Designing a minibinder for a Streptomyces carrier domain-containing protein

The starting design is a helical minibinder of 81 residues that rests mainly its second helix against the target, a carrier domain-containing protein from Streptomyces.

Target sequence, possibly one domain of the protein: MPGRTPSSPSETPSADATPAGQQLARLCELFGQSLGTPCGPRDSLFDLGGDSLTVTRLISSVHRELAAELTFQDVIDHPSPHELAQLVGGAGRPPGDSP

Starting binder sequence: MSLEEALERLARKAIDYVERGRGPYNAVMRALGDYIDALEEEGEGPFSPERLLEEMRRRLDEERYEKARRGALEVIRAIMR

Backbone model:
């Protein structure tokens, strides 16, 4: 029975392949929590009824959950989860990120 | 973070901002966001600047209250324009 290797025991970190995709999904969740309504990756938080208090909550939650420091201007300039994910992750897109 | 903790942090960050003549504006803004979230989590919302200032006044002596008020209102006014 050689060659059988235990994969991913429970002590291994989360198994999914793309940290960038996980970060984007997390950002969508944080946007939705701050807005009180679901937010897709390309939705502007302002088009969904967000205001400056929504932005303030989002900035705090991104810092708390993702350890990223955003300014108010960052969110004004990048008001969707997709745009902010690129900013928060730097150039952290995976190599196979073509659609 | 509890509502009491978030309020105390916000007051401290607002005072530091005023006393140092600088400090990250973003630290006060983030503490404000945490306070707003704590209000929501404890069912005490919606956010009211008047309520925040009353709670700070109850907890701080007059000198610290005036600094906390100035620091917090500077951020609140900027974000609510």

Along binder helix 2, M29, L32 and I36 cover a patch formed by target L53, T56, R57, I59 and F72. Binder R30 lies against target I59 and H63, while the acidic D34, D37 and E40 pair with target arginines. The binder's F47, in a loop, and I79, on helix 4, complete the interface.

All structures and outcomes here are computed predictions, so real binding may differ. Each step mutates the baseline, meaning the best design so far, and its mutations are carried forward only if it ranks higher.

1. What does R30E/F47L do to the starting design? Binder R30 touches target I59 and H63 and hydrogen bonds through its backbone to S60, while binder F47 rests on target L53. The pair ranks lower, and the model cannot place it reliably on the target. Either the reversed charge or the lost aromatic ring could be responsible.

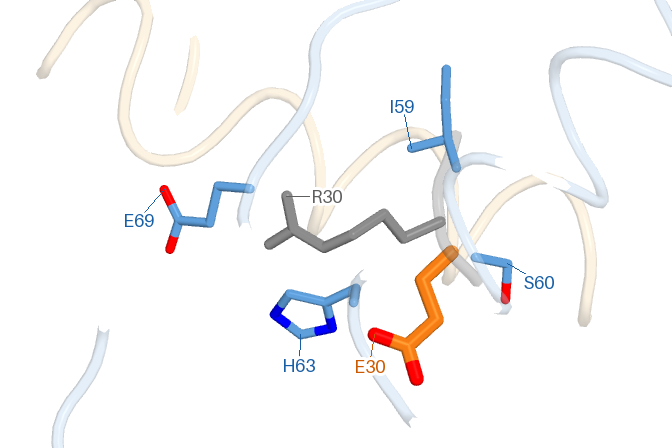
Binder mutation R30E, with the old side chain in gray, the new one in orange, and target I59, S60, H63 and E69 in blue. Only one of the repeated predictions is pictured each time, with dashes for its possible hydrogen bonds; some don't hold up in repeat predictions, and the text doesn't count them.

2. How does M29A fare, given that the methionine lies against target I59 and F72? It is expected to hurt, and no dependable binding arrangement emerges. In this particular sequence, the methionine's nonpolar contacts may help keep helix 2 seated. The starting design remains the baseline.

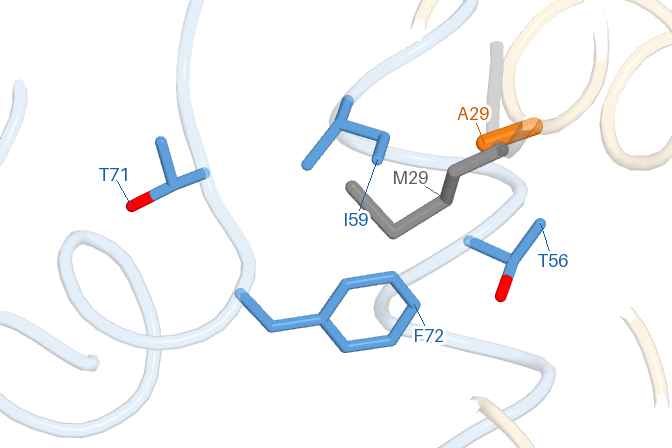
Binder mutation M29A beside target T56, I59, T71 and F72.

3. What follows from D34G/I36L? Binder D34 hydrogen bonds to target S60 and forms a salt bridge with R64, and binder I36 sits against target L53 and R57. Predicted affinity rises sharply, and this becomes the baseline. G34 bonds to target S60 through its backbone, L36 adds target T56 to the isoleucine's contacts, and binder E40 now leans on target R57. Glycine may let the helices approach more closely, and leucine may fit the surface better, but their contributions cannot be separated.

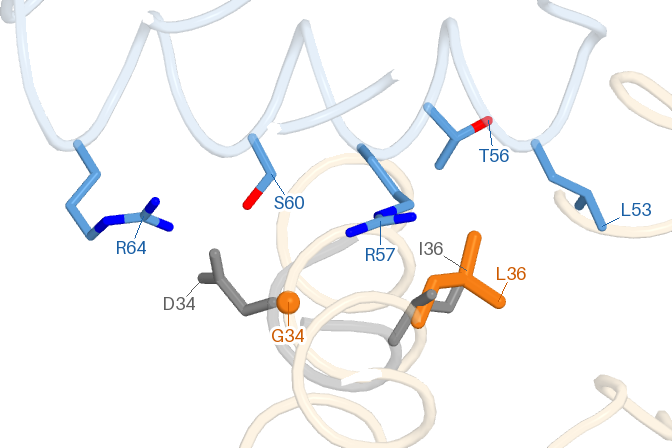
Binder mutations D34G/I36L with target L53, T56, R57, S60 and R64.

4. Where does D37Y/I79Q rank? Binder D37 lies against target R57 and pairs with its charge, while binder I79 touches target T56 and F72 and makes a backbone hydrogen bond to S52. The variant ranks far lower, with no convincing placement. Removing a salt bridge and putting a polar amide into a nonpolar contact are both plausible costs.

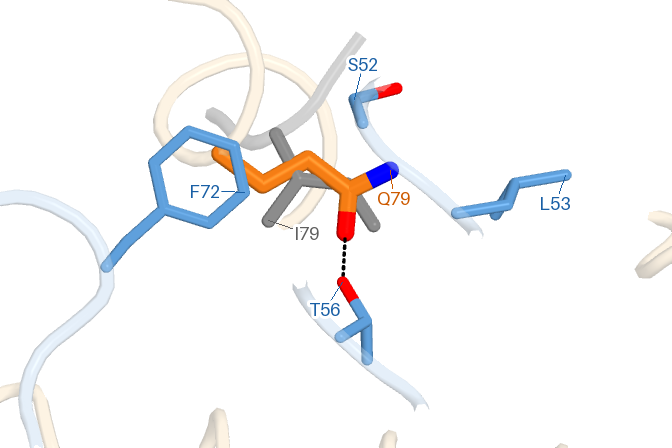
Binder mutation I79Q near target S52, L53, T56 and F72.

5. What is the effect of L36M, at a leucine nestled among target L53, T56 and R57? The design comes out far behind in the prediction, and its position on the target is uncertain. Methionine is also hydrophobic, so the site seems to depend on leucine's branched shape as well as its nonpolar character.

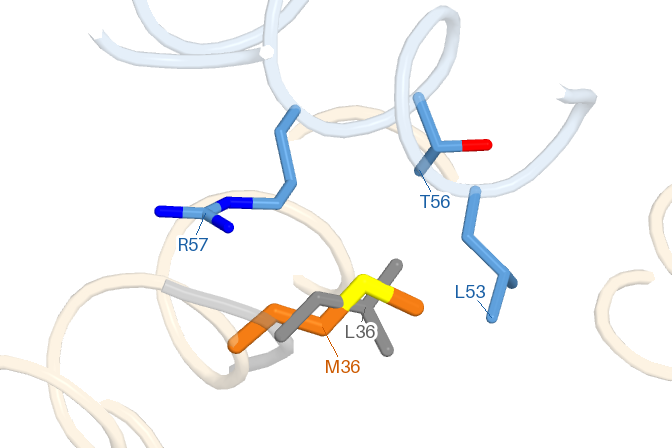
Binder mutation L36M against target L53, T56 and R57.

6. How does L36R/E40P compare with the baseline? The leucine contacts target L53, T56 and R57, and the glutamate also meets R57. The variant is expected to be a much weaker binder, and the model finds no clear fit. The new arginine could repel target R57, while proline, which has no backbone amide hydrogen, could disrupt helix 2.

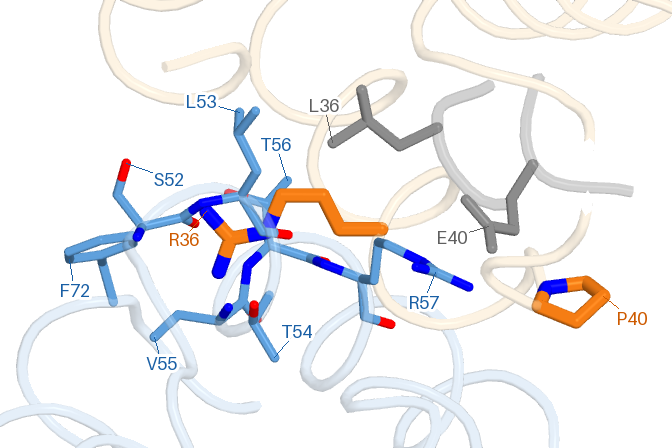
Binder mutations L36R/E40P, overlaid on the earlier design's pose, with target residues including L53, T56 and R57.

7. What happens with L36M/E40L, which changes the same leucine and glutamate on either side of the contact with target R57? Predicted affinity falls steeply, with no reliable complex to inspect. L36M alone carries a large penalty in step 5, so this result says little about E40L.

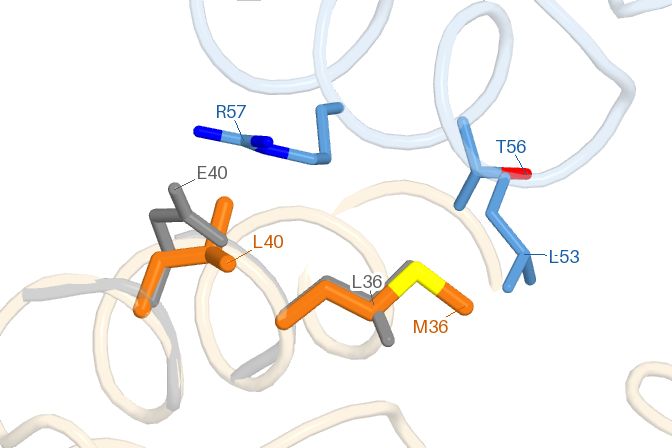
Binder mutations L36M/E40L, overlaid on the earlier design's pose, with target L53, T56 and R57.

8. Which way does L36K/I79V move the design? Binder L36 covers target L53, T56 and R57, and binder I79 reaches target T56 and F72. The pair ranks much lower and cannot be docked with confidence. Lysine would bring a positive charge close to target R57, and valine would shorten the reach of helix 4. Either might account for the drop.

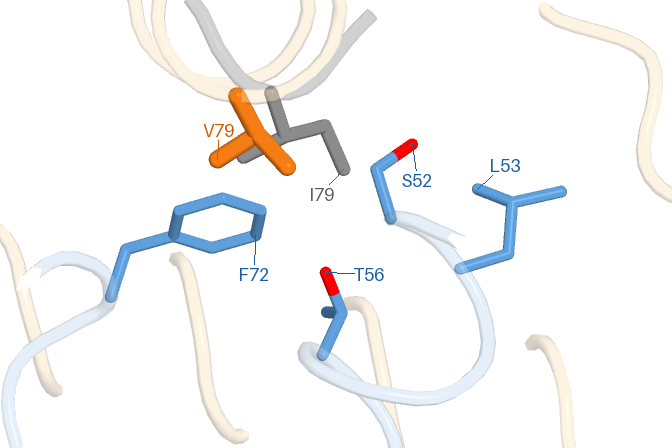
Binder mutation I79V, overlaid on the earlier design's pose, with target S52, L53, T56 and F72.

9. What comes of E40D/I79A, when the glutamate rests on target R57 and the isoleucine on target T56 and F72? Together the mutations are expected to hurt badly, and the binding arrangement is left unresolved. Both side chains become shorter and may no longer reach their partners, though neither mutation is tested alone.

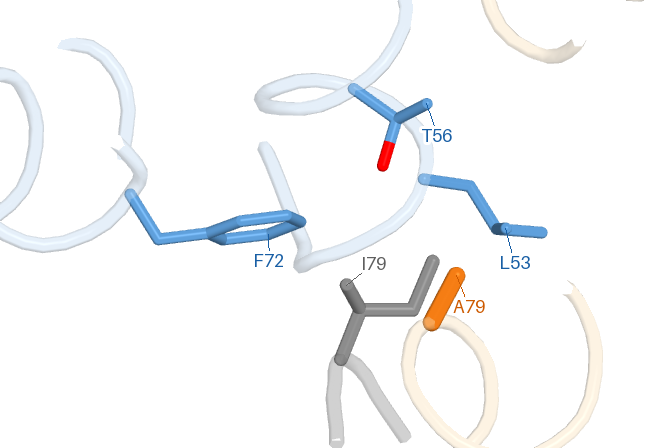
Binder mutation I79A facing target L53, T56 and F72.

10. How does the prediction treat R30V/L36H? In this baseline, R30 touches target H63 and bonds through its backbone to S60, while L36 meets target L53, T56 and R57. The variant comes out far behind, without a trustworthy pose. Valine lacks arginine's reach and is less suited to a helix, and histidine puts a polar ring in leucine's place, so both are suspects.

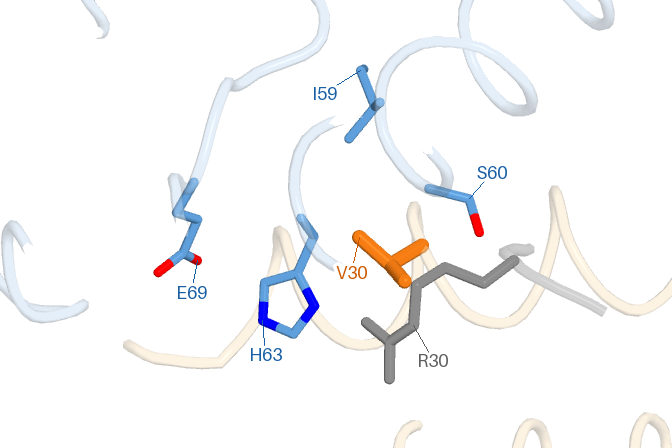
Binder mutation R30V near target I59, S60, H63 and E69.

11. What does R30E do by itself, at the arginine that contacts target S60 and H63? It ranks far lower, and the model settles on no clear placement. Glutamate could still offer the backbone hydrogen bond, which points to the side chain as the cause. It may cover target H63 less well, and its negative charge may be unwelcome near target E69.

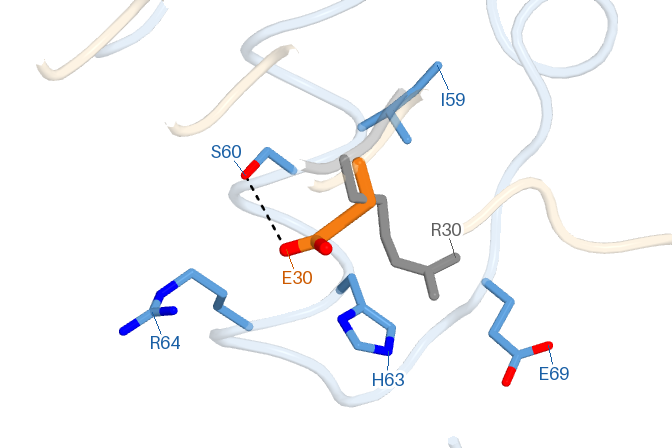
Binder mutation R30E with target I59, S60, H63, R64 and E69.

12. Where does Y25M/D37N land? Binder Y25 has no consistent contact with the target, whereas D37 lies against target R57 in a salt bridge. The pair comes out ahead in the prediction and becomes the baseline. M25 likewise has no lasting partner, but N37 stays against target R57, hydrogen bonds to its side chain and backbone, and also bonds to target S61. Binder R30 picks up target I59. An amide both donates and accepts hydrogen bonds, which may suit this spot, although an indirect contribution from Y25M cannot be excluded.

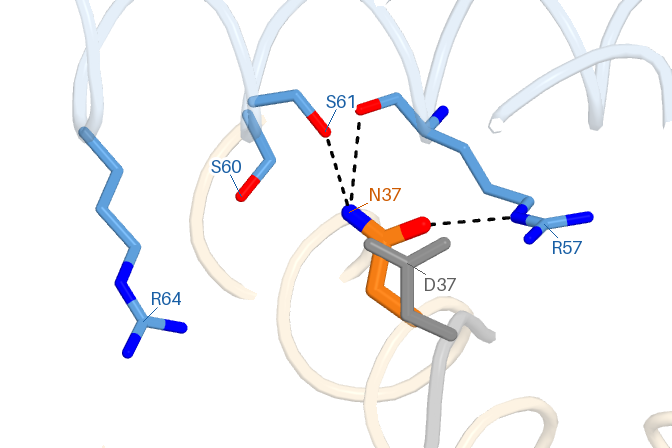
Binder mutation D37N beside target R57, S60, S61 and R64.

13. What is expected of G33K/L36V? Binder G33 just grazes target T56, R57 and S60, and L36 sits on target L53, T56 and R57. Predicted affinity falls a long way, and no credible complex results. The glycine faces the target helix and may leave no room for lysine, while valine may be too short to stand in for leucine.

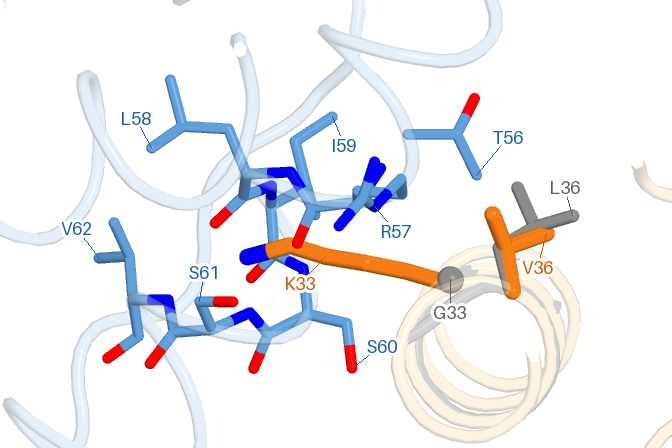
Binder mutations G33K/L36V, overlaid on the earlier design's pose, with target residues T56 through V62.

14. How does F47L fare alone, at the loop phenylalanine that leans on target L53? The result is expected to be a much weaker binder, with no well-defined position on the target. Leucine keeps the site nonpolar, so the ring's size or flat shape probably matters, either for covering target L53 or for supporting the binder's own loop.

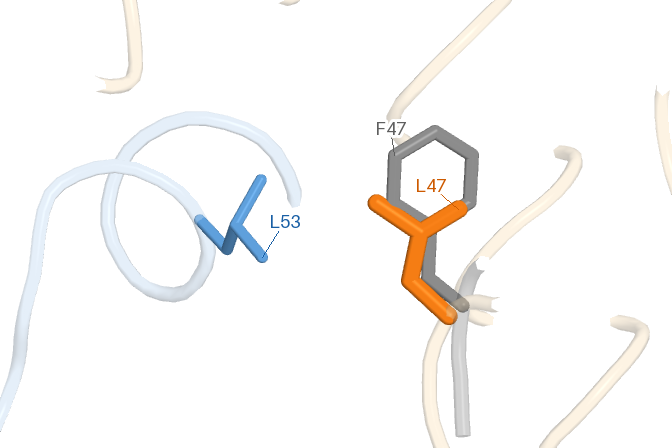
Binder mutation F47L next to target L53.

15. What does M1L/I79F bring? Binder M1 only brushes target R64, while I79 contacts target T56 and F72 and bonds through its backbone to S52. The variant ranks far lower. L1 remains at the fringe, and F79 keeps target S52 and F72 but loses T56, which binder M29 now touches. The rigid ring may fit less well than isoleucine, though these modest shifts do not fully explain so large a drop, and M1L may share in it.

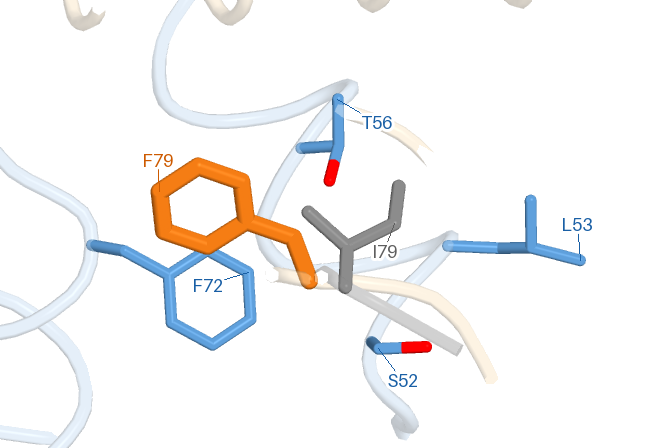
Binder mutation I79F among target S52, L53, T56 and F72.

16. And what of I79M, replacing the same isoleucine at target S52, T56 and F72? It comes out behind in the prediction. M79 retains the backbone hydrogen bond and lies against target S52, L53 and T56, but gives up F72. Binder M29 also shifts from target I59 to T56. Isoleucine's compact, branched shape may seat this end of helix 4 better than a flexible chain does.

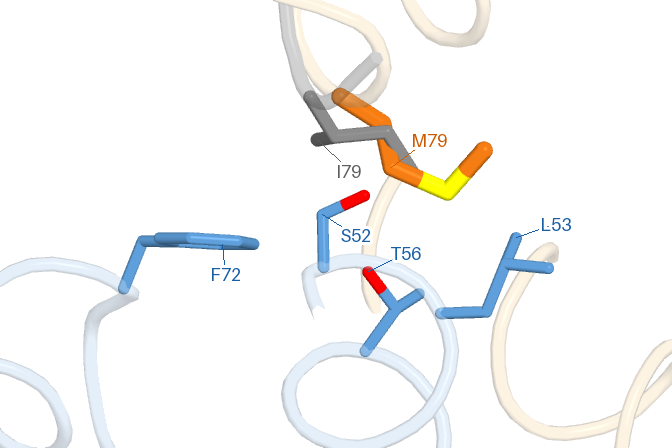
Binder mutation I79M with target S52, L53, T56 and F72.

17. What does M29A do to the current baseline, where the methionine rests on target I59 and F72? It is expected to help, and it is carried forward. A29 only skims target T56 and I59, but binder N26 gains a hydrogen bond to the backbone of target F72, and binder E40 gains a salt bridge with target R57. Binder R30 trades its backbone bond to target S60 for packing, and binder L32 and L36 lose target T56. The smaller residue appears to let helix 2 resettle. The same mutation ranks lower in step 2, so its effect depends on some or all of the mutations adopted since, which may hold the helix without the methionine.

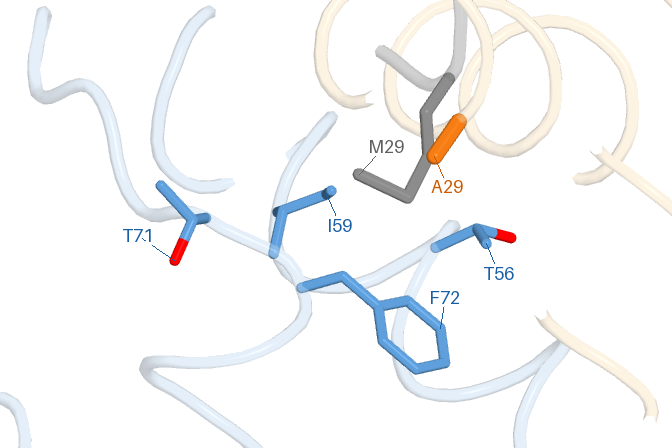
Binder mutation M29A near target T56, I59, T71 and F72.

18. How does the design respond to P24K, at a loop proline with no persistent target contact? Predicted affinity is about the same, and the baseline keeps its proline. The lysine finds no regular partner either, suggesting that this position lies outside the working interface.

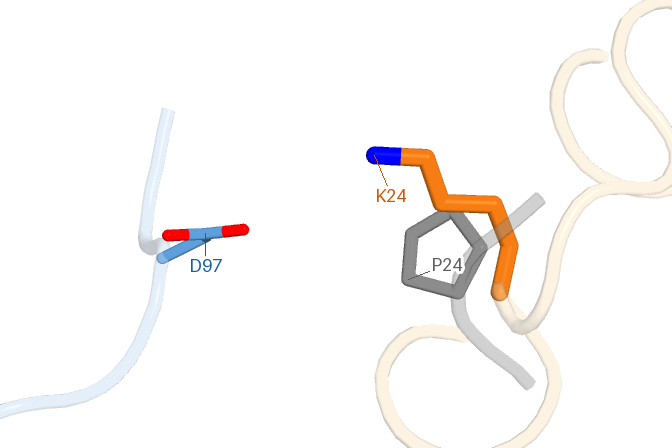
Binder mutation P24K shown with target D97.

19. What results from E40W, at the glutamate that forms a salt bridge with target R57? The design ranks much lower. W40 lies against target G36 and R57, but the charge pairing is gone. Binder N26 loses its bond to target F72, binder R30 returns to a backbone bond with target S60, and binder L32 and L36 regain target T56. The bulky ring seems to undo the seating reached in step 17.

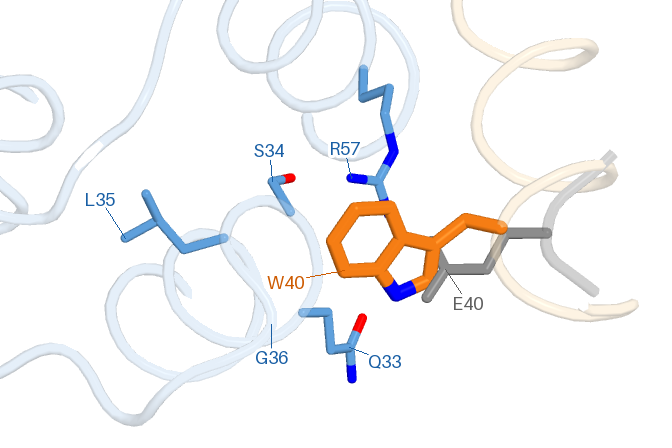
Binder mutation E40W beside target Q33, S34, L35, G36 and R57.

The best design overall comes from step 17. It carries Y25M/M29A/D34G/I36L/D37N, ranks far higher than the start, and has a confidently predicted interface.

Final binder sequence: MSLEEALERLARKAIDYVERGRGPMNAVARALGGYLNALEEEGEGPFSPERLLEEMRRRLDEERYEKARRGALEVIRAIMR

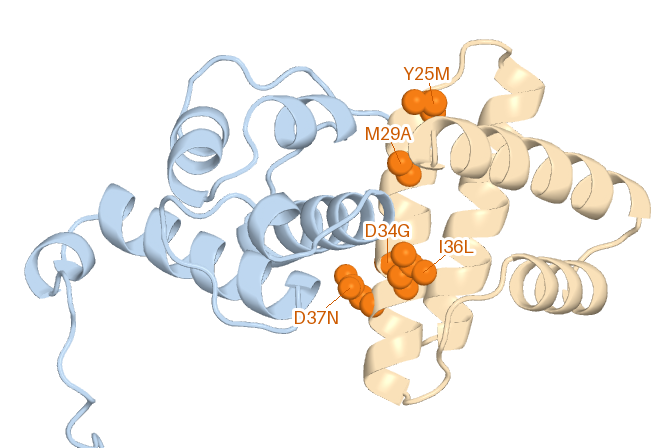
The whole final complex, with the target in pale blue, the binder in pale orange, and side chains that differ from the start as orange spheres.

The predictions favor a binder helix lying close along the target's helical stretch from S52 to R64, with small residues on the facing side: A29, G33 and G34. The alanine is favored only in the later sequence, and the evidence for both glycines comes from paired mutations. Polar side chains surround this center. Binder N37 hydrogen bonds to target R57 and S61, and binder N26 to the backbone of target L70 and F72. Binder R30, E40 and E41 pair with target E69, R57 and R64, respectively.

Nonpolar contacts appear to need particular shapes: leucine at binder position 36 against target L53 and R57, and isoleucine at 79 against target S52 and F72, with binder M80 covering target L53. Phenylalanine is preferred to leucine at binder position 47, although it is not among the final design's main contacts. The predictions argue against a negative charge at binder position 30, tryptophan at 40, and treating hydrophobic residues as interchangeable at 36, 47 or 79.